# Fitting a minibinder to a polysaccharide deacetylase

This site on a polysaccharide deacetylase from Pseudomonadota poses a mixed chemical problem. Its loops carry arginines and lysine close to nonpolar patches, while a neighbouring helix mingles charged, polar and hydrophobic side chains. A binder, here one of 91 residues, has to cover the nonpolar surface without stranding the charges. All structures and binding effects below are model predictions, and experiments might show otherwise.

Target sequence: MADWKALETELALWRESGQQATLWWRDDDAERPSDALEQLIEISDRFHVPLALATIPAGAEASLAERVKQASAVSVLQHGFSHLSHVPPSERKCELGNHRPLAEITDELGKGQAKLAELFGDAFLPVLVPPWNRLGEQVIDALPGLGFTGLSTLGPRSCKQKRLIEVNVHADLINWKAGRCFAGEERSLAQIITHLQQRRLGEVDSSEPTGVMTHHLVHDEGVWAFLPQLFDLTLKAGAHWCTAKEIFS

Starting binder: MSAKEQLEELIEEFKEGLDNGDPEAIRSVLSSFTQFLFYYFGDDDDEDSDIYEEAWDIFLEIIFKGDTDEKFRPLYEIMLELYEKLDEEEA

Modelled complex:
């Protein structure tokens, strides 16, 4: 396909420049084992691509911790607290915004962090992945005092809090506007290629790995077919898929 | 910086690239615009669906079907249309 060849070409340009292309994989909304989660971890294990699971603390189960313990390269990040929106219906959804007192938000985040640290031990990293990739500035400023060391949202780095390492995602494999299905090969590859190219050309921070966001509970056969092809092509082209530990430390 | 402010900057840079005949500058703005589309319009928001899908169709044509300079102007017009939508919503 011409679109897969475009990815090969971009990765070849990285090699020719003497640089290694870096990527990372974040999957959101984990709570418990499921057939979809098993398929996700199986792909991670088969291709040796590390997986960062943004896990919802309120729904997190000990059975998930048991499964993660047996996976070779899974890290757990904190996905807010309960994944509930607290904004009026006329506004874009947000769990960790300005529509409720900061003290309630920090209490929830602290409880969530304690639960995930207990359940997941060494697999857990105190990195916040806010639901809907949105949060208030007062919340950002409170995160270091709660023990968070990282933040992951979507798009360009914008966090001014020096005590947090911010690493975002830049490609989403789901089309949320048109049926909540696979966005298609062309759109998915375009997002990945565009960010890689911007980094190589110095148009964005070249040190930020290109983040691919997935949602295993929403995946259709298109996403499940796409991921192995992406991993096979990028690994053969010499790209490195980063662990959450290496990019958030 | 708000979505409206970010898009305004992209529009200004795109216009400058068009005025100067600088296709590398235009392609840089297009790259940033696809990330803007992803970040601000990737939600389940039916009101902006048609504009979002049209912008993606043109962008994919530019990226995968080679040098298509005649597509720059139509895409610029879509950027202006999205700006007008954001101005009404005050997003």
């Amino acid at each position: 396909m011409a679109d897969w060849k475009a990815l090969e070409t971009e990765l070849a340009l990285w090699r020719e420049s003497g640089q290694q292309a870096t990527l990372w994989w974040r999957d959101d909304d984990a709570e418990r084992p499921s057939d979809a989660l098993e398929q996700l971890i199986e792909i991670s294990d088969r291709f040796h691509v590390p997986l960062a699971l943004a896990t919802i603390p309120a729904g997190a189960e000990a059975s998930l911790a048991e499964r993660v313990k047996q996976a070779s390269a899974v890290s757990v990040l904190q996905h807010g607290f309960s994944h509930l929106s607290h904004v009026p219906p006329s506004e874009r959804k947000c769990e960790l915004g300005n529509h409720r007192p900061l003290a309630e938000i920090t209490d929830e985040l602290g409880k969530g962090q304690a639960k995930l640290a207990e359940l997941f031990g060494d697999a857990f990293l105190p990195v916040l992945v806010p639901p809907w990739n949105r949060l208030g500035e007062q919340v950002i400023d409170a995160l270091p005092g709660l023990g968070f060391t990282g933040l992951s949202t979507l798009g360009p780095r914008s966090c001014k809090q020096k005590r947090l390492i911010e690493v975002n995602v830049h490609a989403d494999l789901i089309n949320w506007k048109a049926g909540r299905c696979f966005a298609g090969e062309e759109r998915s590859l375009a997002q990945i290629i565009t960010h890689l190219q911007q980094r190589r050309l110095g148009e964005v921070d070249s040190s930020e790995p290109t983040g691919v966001m997935t949602h295993h509970l929403v995946h259709d056969e298109g996403v499940w077919a796409f991921l192995p092809q992406l991993f096979d092509l990028t690994l053969k082209a010499g790209a490195h898929w980063c662990t959450a530990k290496e990019i958030f430390s | 910086m708000s979505a409206k402010e970010q898009l305004e900057e992209l529009i200004e840079e795109f216009k400058e690239g068009l005025d100067n005949g600088d296709p590398e500058a235009i392609r840089s703005v297009l790259s940033s615009f696809t990330q803007f589309l992803f970040y601000y319009f990737g939600d389940d928001d039916d009101e902006d669906s048609d504009i979002y899908e049209e912008a993606w169709d043109i962008f994919l044509e530019i990226i995968f079907k080679g040098d298509t300079d005649e597509k720059f102007r139509p895409l610029y017009e879509i950027m202006l249309e999205l700006y007008e939508k954001l101005d009404e919503e005050e997003a």

Each variant is built on the current lead, the best design so far, and compared with it.

## The ends of helices 2 and 3

What happens with F41L and F64L? The binder's F41 makes a backbone hydrogen bond to target K177, and its F64 rests against target D3, A6, E186, A190 and I193.

Result: The pair is predicted to diminish binding sharply. No reliable bound arrangement emerges, so there are no new contacts to read. Leucine may be too small for the surface F64 covers, though either change could be responsible.

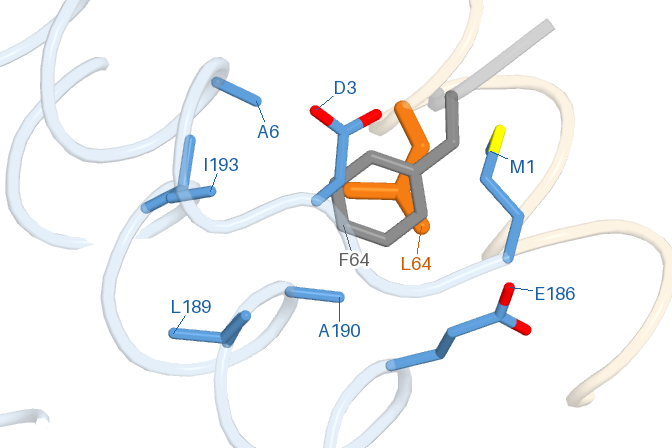
F64L with target A6, E186, A190 and I193; in close-ups the old side chain is gray, the new one orange and the target's residues blue. These views use one predicted model apiece and draw its polar contacts as dashes; some don't hold up in repeat predictions, and the text doesn't count them.

How does F41L fare alongside E53A? Besides the F41 backbone bond, this involves binder E53, which hydrogen-bonds to target N175 and forms a salt bridge with R187.

Result: A large drop in binding is predicted. The binder shifts, L41 only grazes target K177 and R187, and A53 has no stable contact. Alanine cannot pair with arginine, which probably accounts for part of the loss.

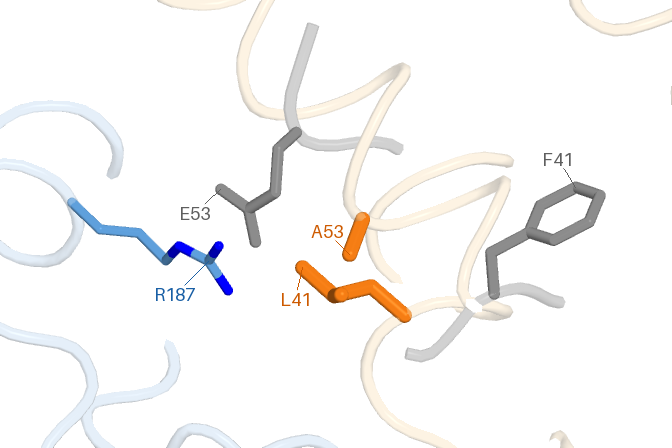
E53A and F41L with target R187, the old binder overlaid on the new pose.

## The faces of helices 2 and 3

What comes of S28M and S32L? These binder serines hydrogen-bond to target E203 and Q198, respectively.

Result: Together they are predicted to diminish binding. M28 finds no lasting partner and L32 merely brushes Q198. Nonpolar side chains seem to give up the hydrogen bonds without gaining useful packing.

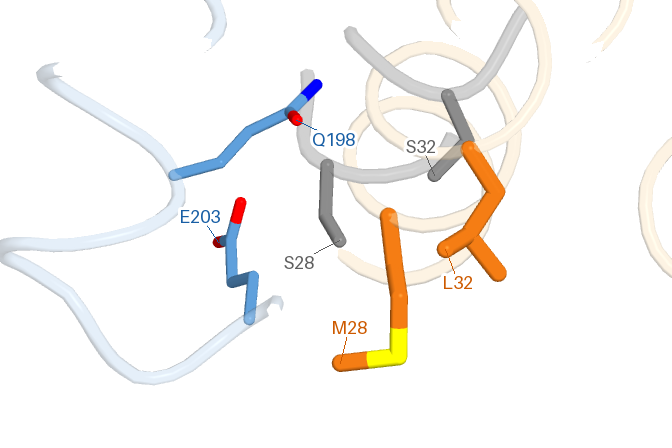
S28M and S32L with target Q198 and E203.

How about S31H with W56S? Binder S31 lies against target Q198, and W56 against R187 and Q191.

Result: Predicted binding falls steeply, and the model cannot place the binder with confidence. Histidine may crowd a close approach, while serine offers little of tryptophan's broad surface.

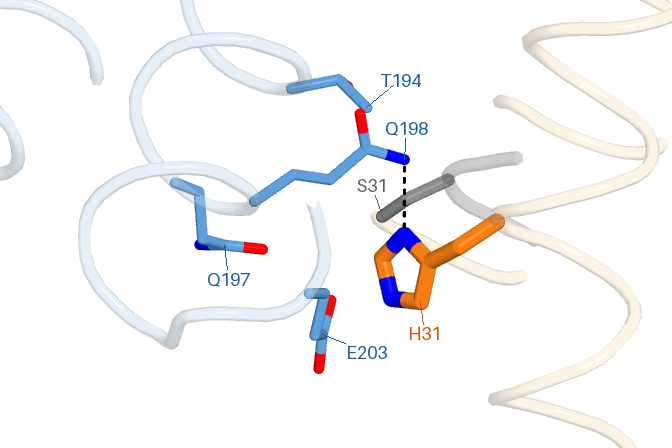
S31H with target T194, Q197, Q198 and E203.

What do W56E and L60W do? Binder W56 covers target R187 and Q191, with L60 packed against E186 and R187.

Result: This variant is predicted to diminish binding. E56 forms a salt bridge with R187 and W60 leans on the same arginine, but the binder moves, breaking the bond from its S32 to target Q198. The new charge pair apparently does not make up for the disturbed fit.

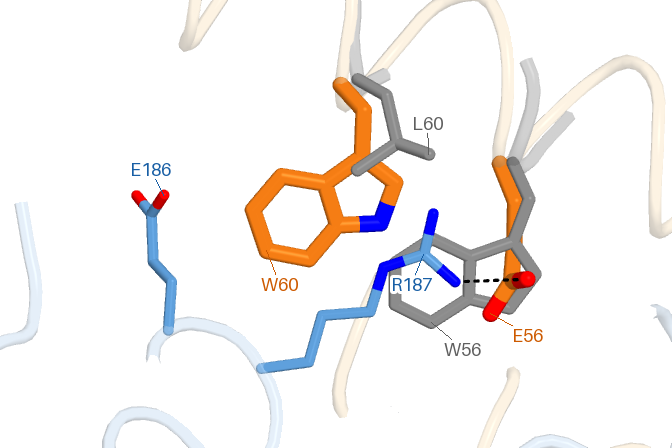
L60W and W56E with target E186 and R187, the old binder overlaid on the new pose.

## The loop and the turn of helix before it

And if W56E is combined with D43Q? W56 packs on target R187 and Q191, while D43, in the binder's loop, forms salt bridges with target R92 and R134.

Result: The combination is expected to diminish binding. E56 again pairs with R187, and Q43 hydrogen-bonds to target N133 and touches L154. A neutral amide is probably a poorer match than aspartate for neighbouring arginines, although the missing tryptophan may matter as well.

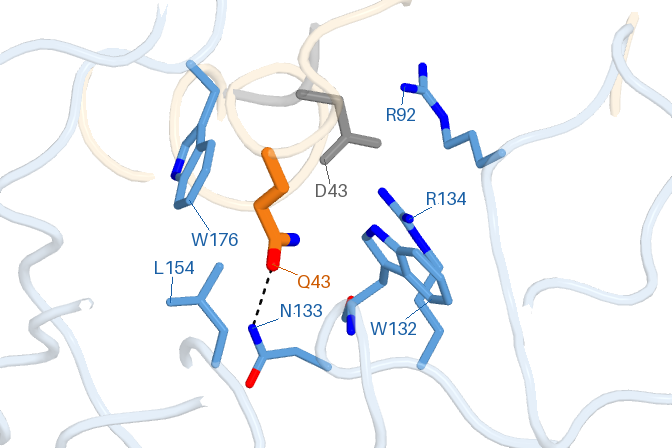
D43Q with target R92, N133, R134 and L154.

What follows from F41Y and L60F? Binder F41 bonds to target K177 through its backbone, and L60 sits against E186 and R187.

Result: These changes are predicted to diminish binding greatly, leaving no trustworthy model of the complex. Both add bulk, so crowding is possible, but there are no contacts to confirm it.

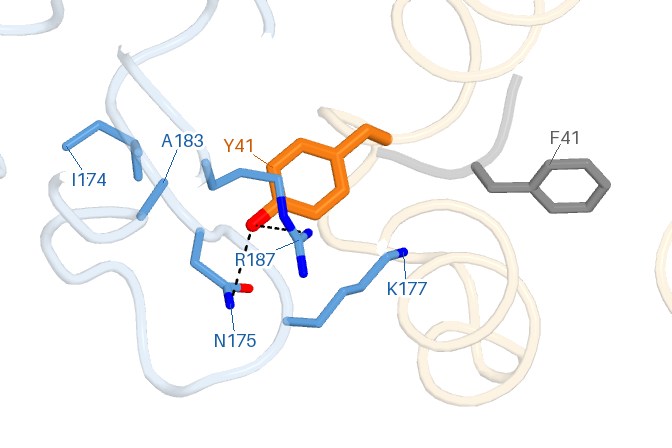
F41Y with target N175, K177 and R187.

What is the effect of Y39K with E89Q? Binder Y39 packs against target L154; E89, in helix 4, has no regular contact with the target.

Result: The pair is predicted to boost binding strongly and becomes the current lead. K39 lies along target P156 and hydrogen-bonds to its backbone and to S158. Binder R27 also gains a hydrogen bond to target Q197. Lysine's long, flexible chain plausibly reaches polar groups that tyrosine misses, though E89Q is not tested separately and may contribute.

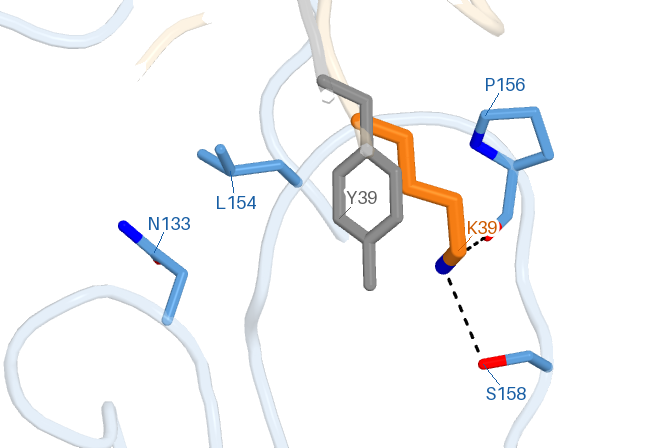
Y39K with target L154, P156 and S158.

## The polar edges

How do S31A and F59H compare with the current lead? Binder S31 packs on target Q198, and F59 lightly touches T194.

Result: They are predicted to diminish binding. A31 still meets Q198, but H59 has no consistent contact, and binder R27 lets go of target Q197. The small local differences do not clearly explain the decline.

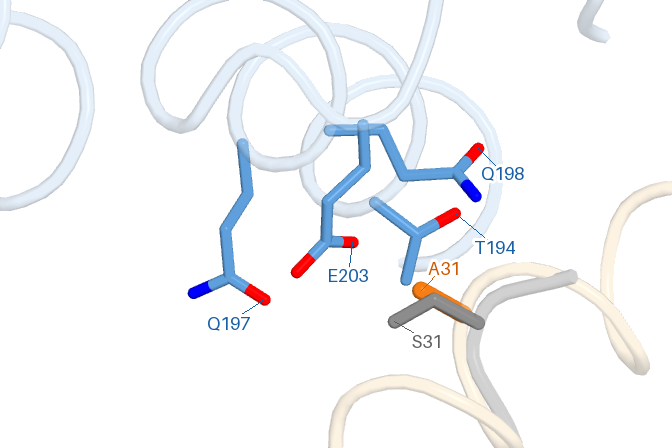
S31A with target T194, Q197 and Q198.

What about S32R with Q35M? Binder S32 hydrogen-bonds to target Q198, while Q35 touches P156 and bonds to the backbone of H170.

Result: The model expects this pairing to diminish binding. R32 only skims Q198, and M35 makes glancing contact with target H170, Q191, T194 and Q198. The likely cost is hydrogen bonding lost with no snug packing in return.

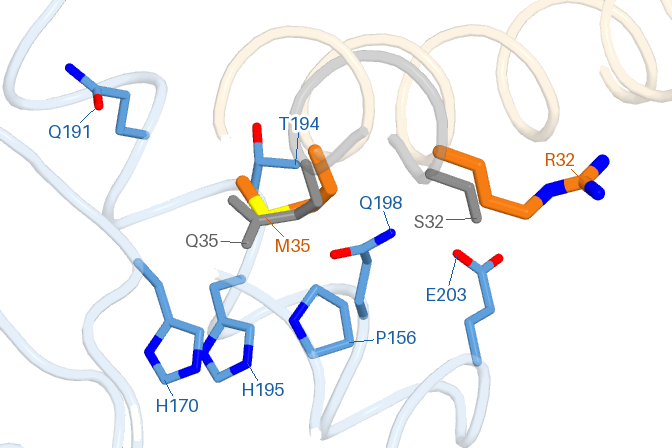
Q35M and S32R with target P156, H170 and Q198.

How does the binder respond to S28D and D46E? In the current lead, S28 just grazes target E203, and D46 forms a salt bridge with K177.

Result: Binding is predicted to diminish. D28 brings a negative charge close to E203, which should repel it, and E46 scarcely meets K177. Keeping the charge at position 46 does not preserve the salt bridge, perhaps because the longer chain misplaces it.

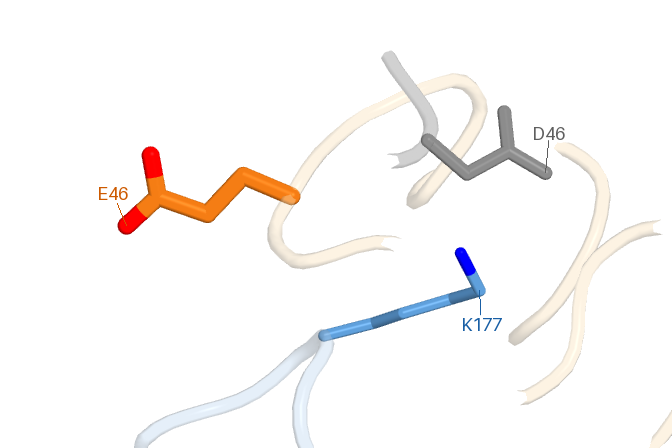
D46E with target K177, the old binder overlaid on the new pose.

## Aromatic positions on helices 2 and 3

What do Y52W and F59Y bring? Binder Y52 packs against target K177, and F59 brushes T194.

Result: They are predicted to diminish binding substantially. Y59 gains a hydrogen bond to T194, but W52 leaves K177 and barely reaches target R187. Losing a ring's support along the lysine chain may outweigh the added bond.

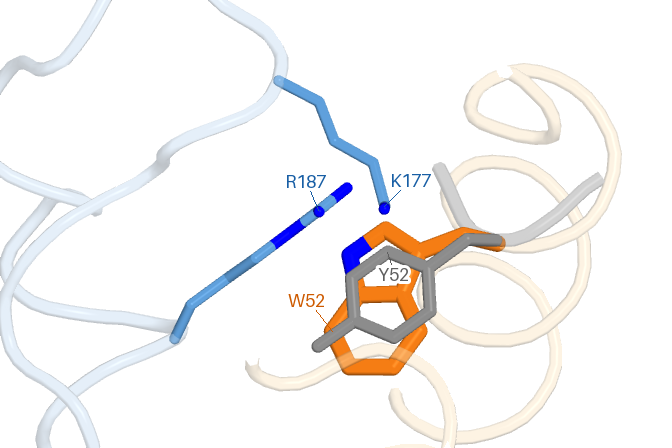
Y52W with target K177 and R187.

What happens under F41N and W56A? Binder F41 has its backbone bond to target K177, and W56 spreads over R187 and Q191.

Result: The prediction is for greatly diminished binding. N41 has only faint contact with target R92 and R187, and A56 has none that persists. Removing both rings probably leaves the interface underpacked, and binder Q35 also loses its bond to target H170.

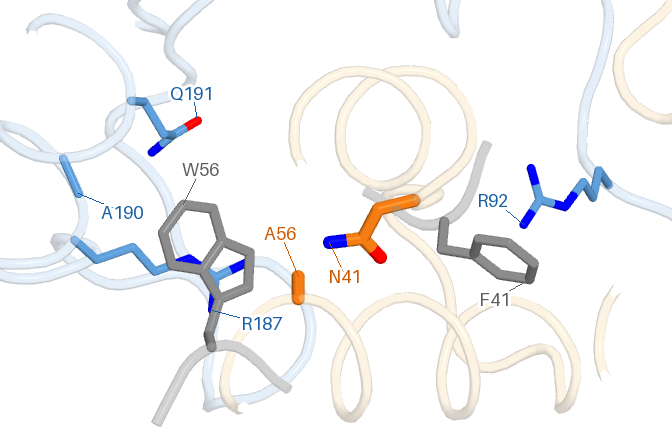
F41N and W56A with target R92, R187 and Q191.

How do F38W and K39F fare? Binder F38 nestles against target L154, V169, H170, A171, D172 and M213. K39 packs on P156 and hydrogen-bonds to its backbone and to S158.

Result: This variant is predicted to diminish binding markedly. W38 touches the same residues as before, while F39 gives up the hydrogen bonds and lies against L154, as the original tyrosine does. That reversal is a plausible cause, though the larger ring at 38 could also strain the fit.

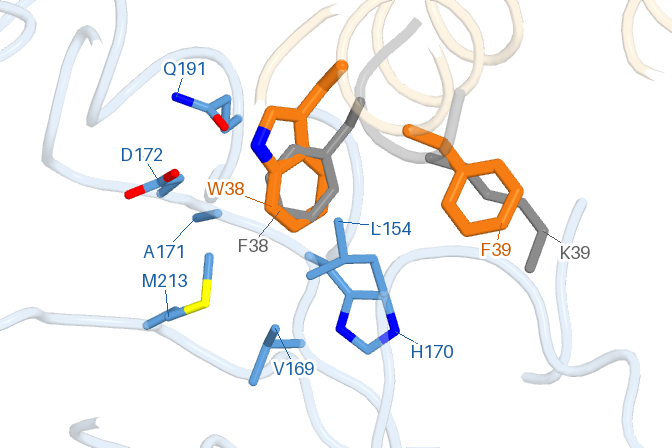
F38W and K39F with target L154, H170, D172 and M213.

What if Q35M is paired with F38L? Binder Q35 touches target P156 and bonds to the H170 backbone, and F38 occupies the patch around L154, D172 and M213.

Result: The two are predicted to boost binding, and this variant takes over as the current lead. M35 packs on target G155, P156 and H170, while L38 keeps to L154 and D172. Binder K39 leaves P156 and makes a backbone hydrogen bond to target R92, and the loop's D45 gains a salt bridge with K177. Since M35 packs only loosely in the variant with S32R, the smaller L38 may help it settle, but neither change is isolated.

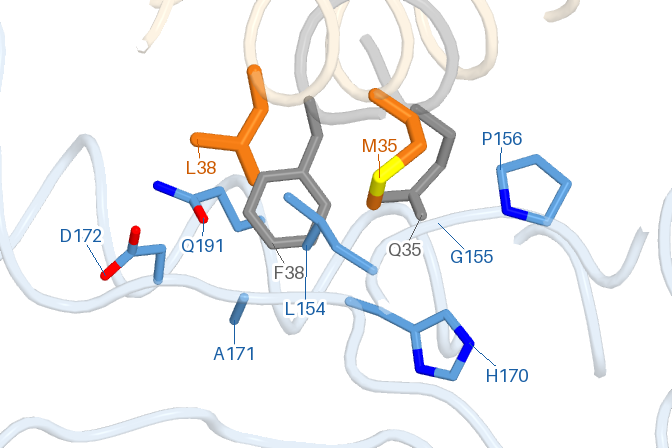
F38L and Q35M with target L154, G155, P156, H170 and D172.

## The loop and the surrounding helices

What comes of S32R with G42F? Binder S32 hydrogen-bonds to target Q198, and G42, at the start of the loop, lightly touches W176 and K177.

Result: A steep fall in binding is predicted. R32 again hardly meets Q198. F42 packs extensively against target W132, L154, D172, W176, M213 and H215, yet the backbone bonds from binder K39 to R92 and F41 to K177 disappear. Glycine may allow a loop shape that phenylalanine disrupts.

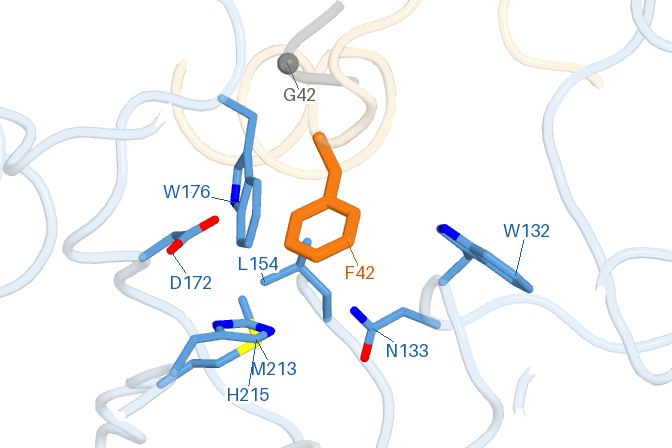
G42F with target W132, L154, W176 and H215.

How about F59H with K71N? Binder F59 now packs on target T194, whereas K71 in helix 4 has no settled contact.

Result: The pair is predicted to diminish binding. Neither new residue holds on to the target, and binder M35 slips from G155 and H170. H59 lacks contact in both variants that carry it, suggesting that a smaller, more polar ring suits this spot poorly.

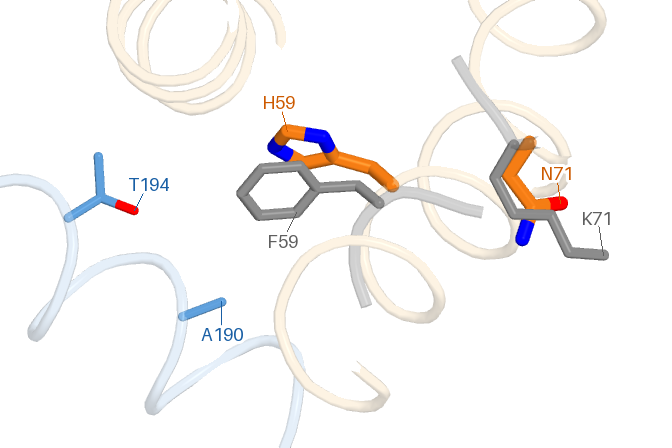
F59H and K71N with target A190 and T194.

What do D44E and L80V do? Binder D44 packs against target W176 and R180 and forms a salt bridge with the latter. L80 makes no sustained contact.

Result: Predicted binding is essentially unchanged, and the current lead stays. E44 keeps the same contacts, V80 makes none, and nearby acidic residues rearrange their pairings. Position 44 seems to have room for either acid.

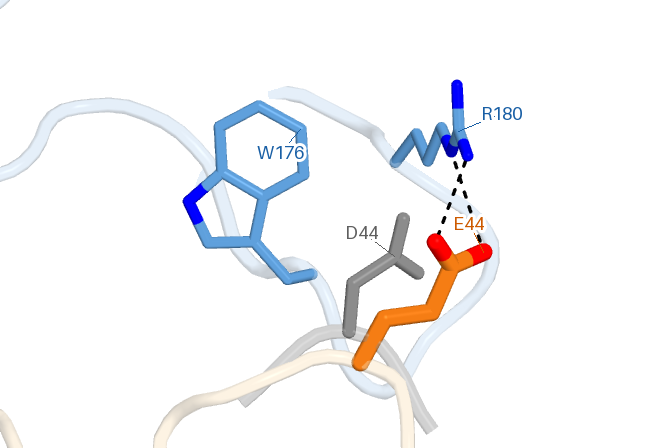
D44E with target W176 and R180.

## The interface as a whole

The best design carries Q35M, F38L, Y39K and E89Q. It is predicted to bind far better than the starting binder, with a confidently modelled interface.

Final binder: MSAKEQLEELIEEFKEGLDNGDPEAIRSVLSSFTMFLLKYFGDDDDEDSDIYEEAWDIFLEIIFKGDTDEKFRPLYEIMLELYEKLDEQEA

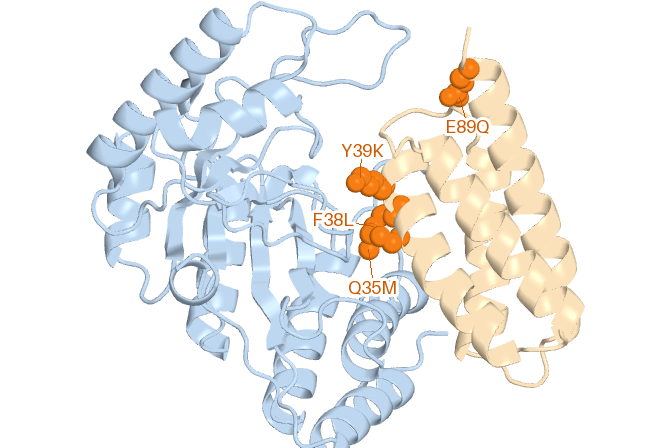
The whole final complex, with the target pale blue, the binder pale orange and side chains that differ from the start as orange spheres.

Because every variant combines two changes, preferences at single positions remain inferences. On helix 2, the predictions favor serines at 28, 31 and 32 facing target E203 and Q198. They favor the flexible, nonpolar pair M35 and L38 against the target's L154–P156 stretch, H170 and D172, followed by lysine rather than an aromatic residue at 39.

In and around the loop, they favor keeping F41 and G42, then acidic side chains: D43 for target R92 and R134, either acid at 44 for R180, and D45 for K177. On helix 3, they favor Y52 against K177 and E53 paired with R187, with W56, F59, L60 and F64 providing broad packing along the target's E186–T194 helix.

The predictions argue against long side chains in place of the serines, a negative charge beside target E203, and small or acidic replacements for W56. They also argue against adding contacts at the expense of the backbone hydrogen bonds around the binder's loop.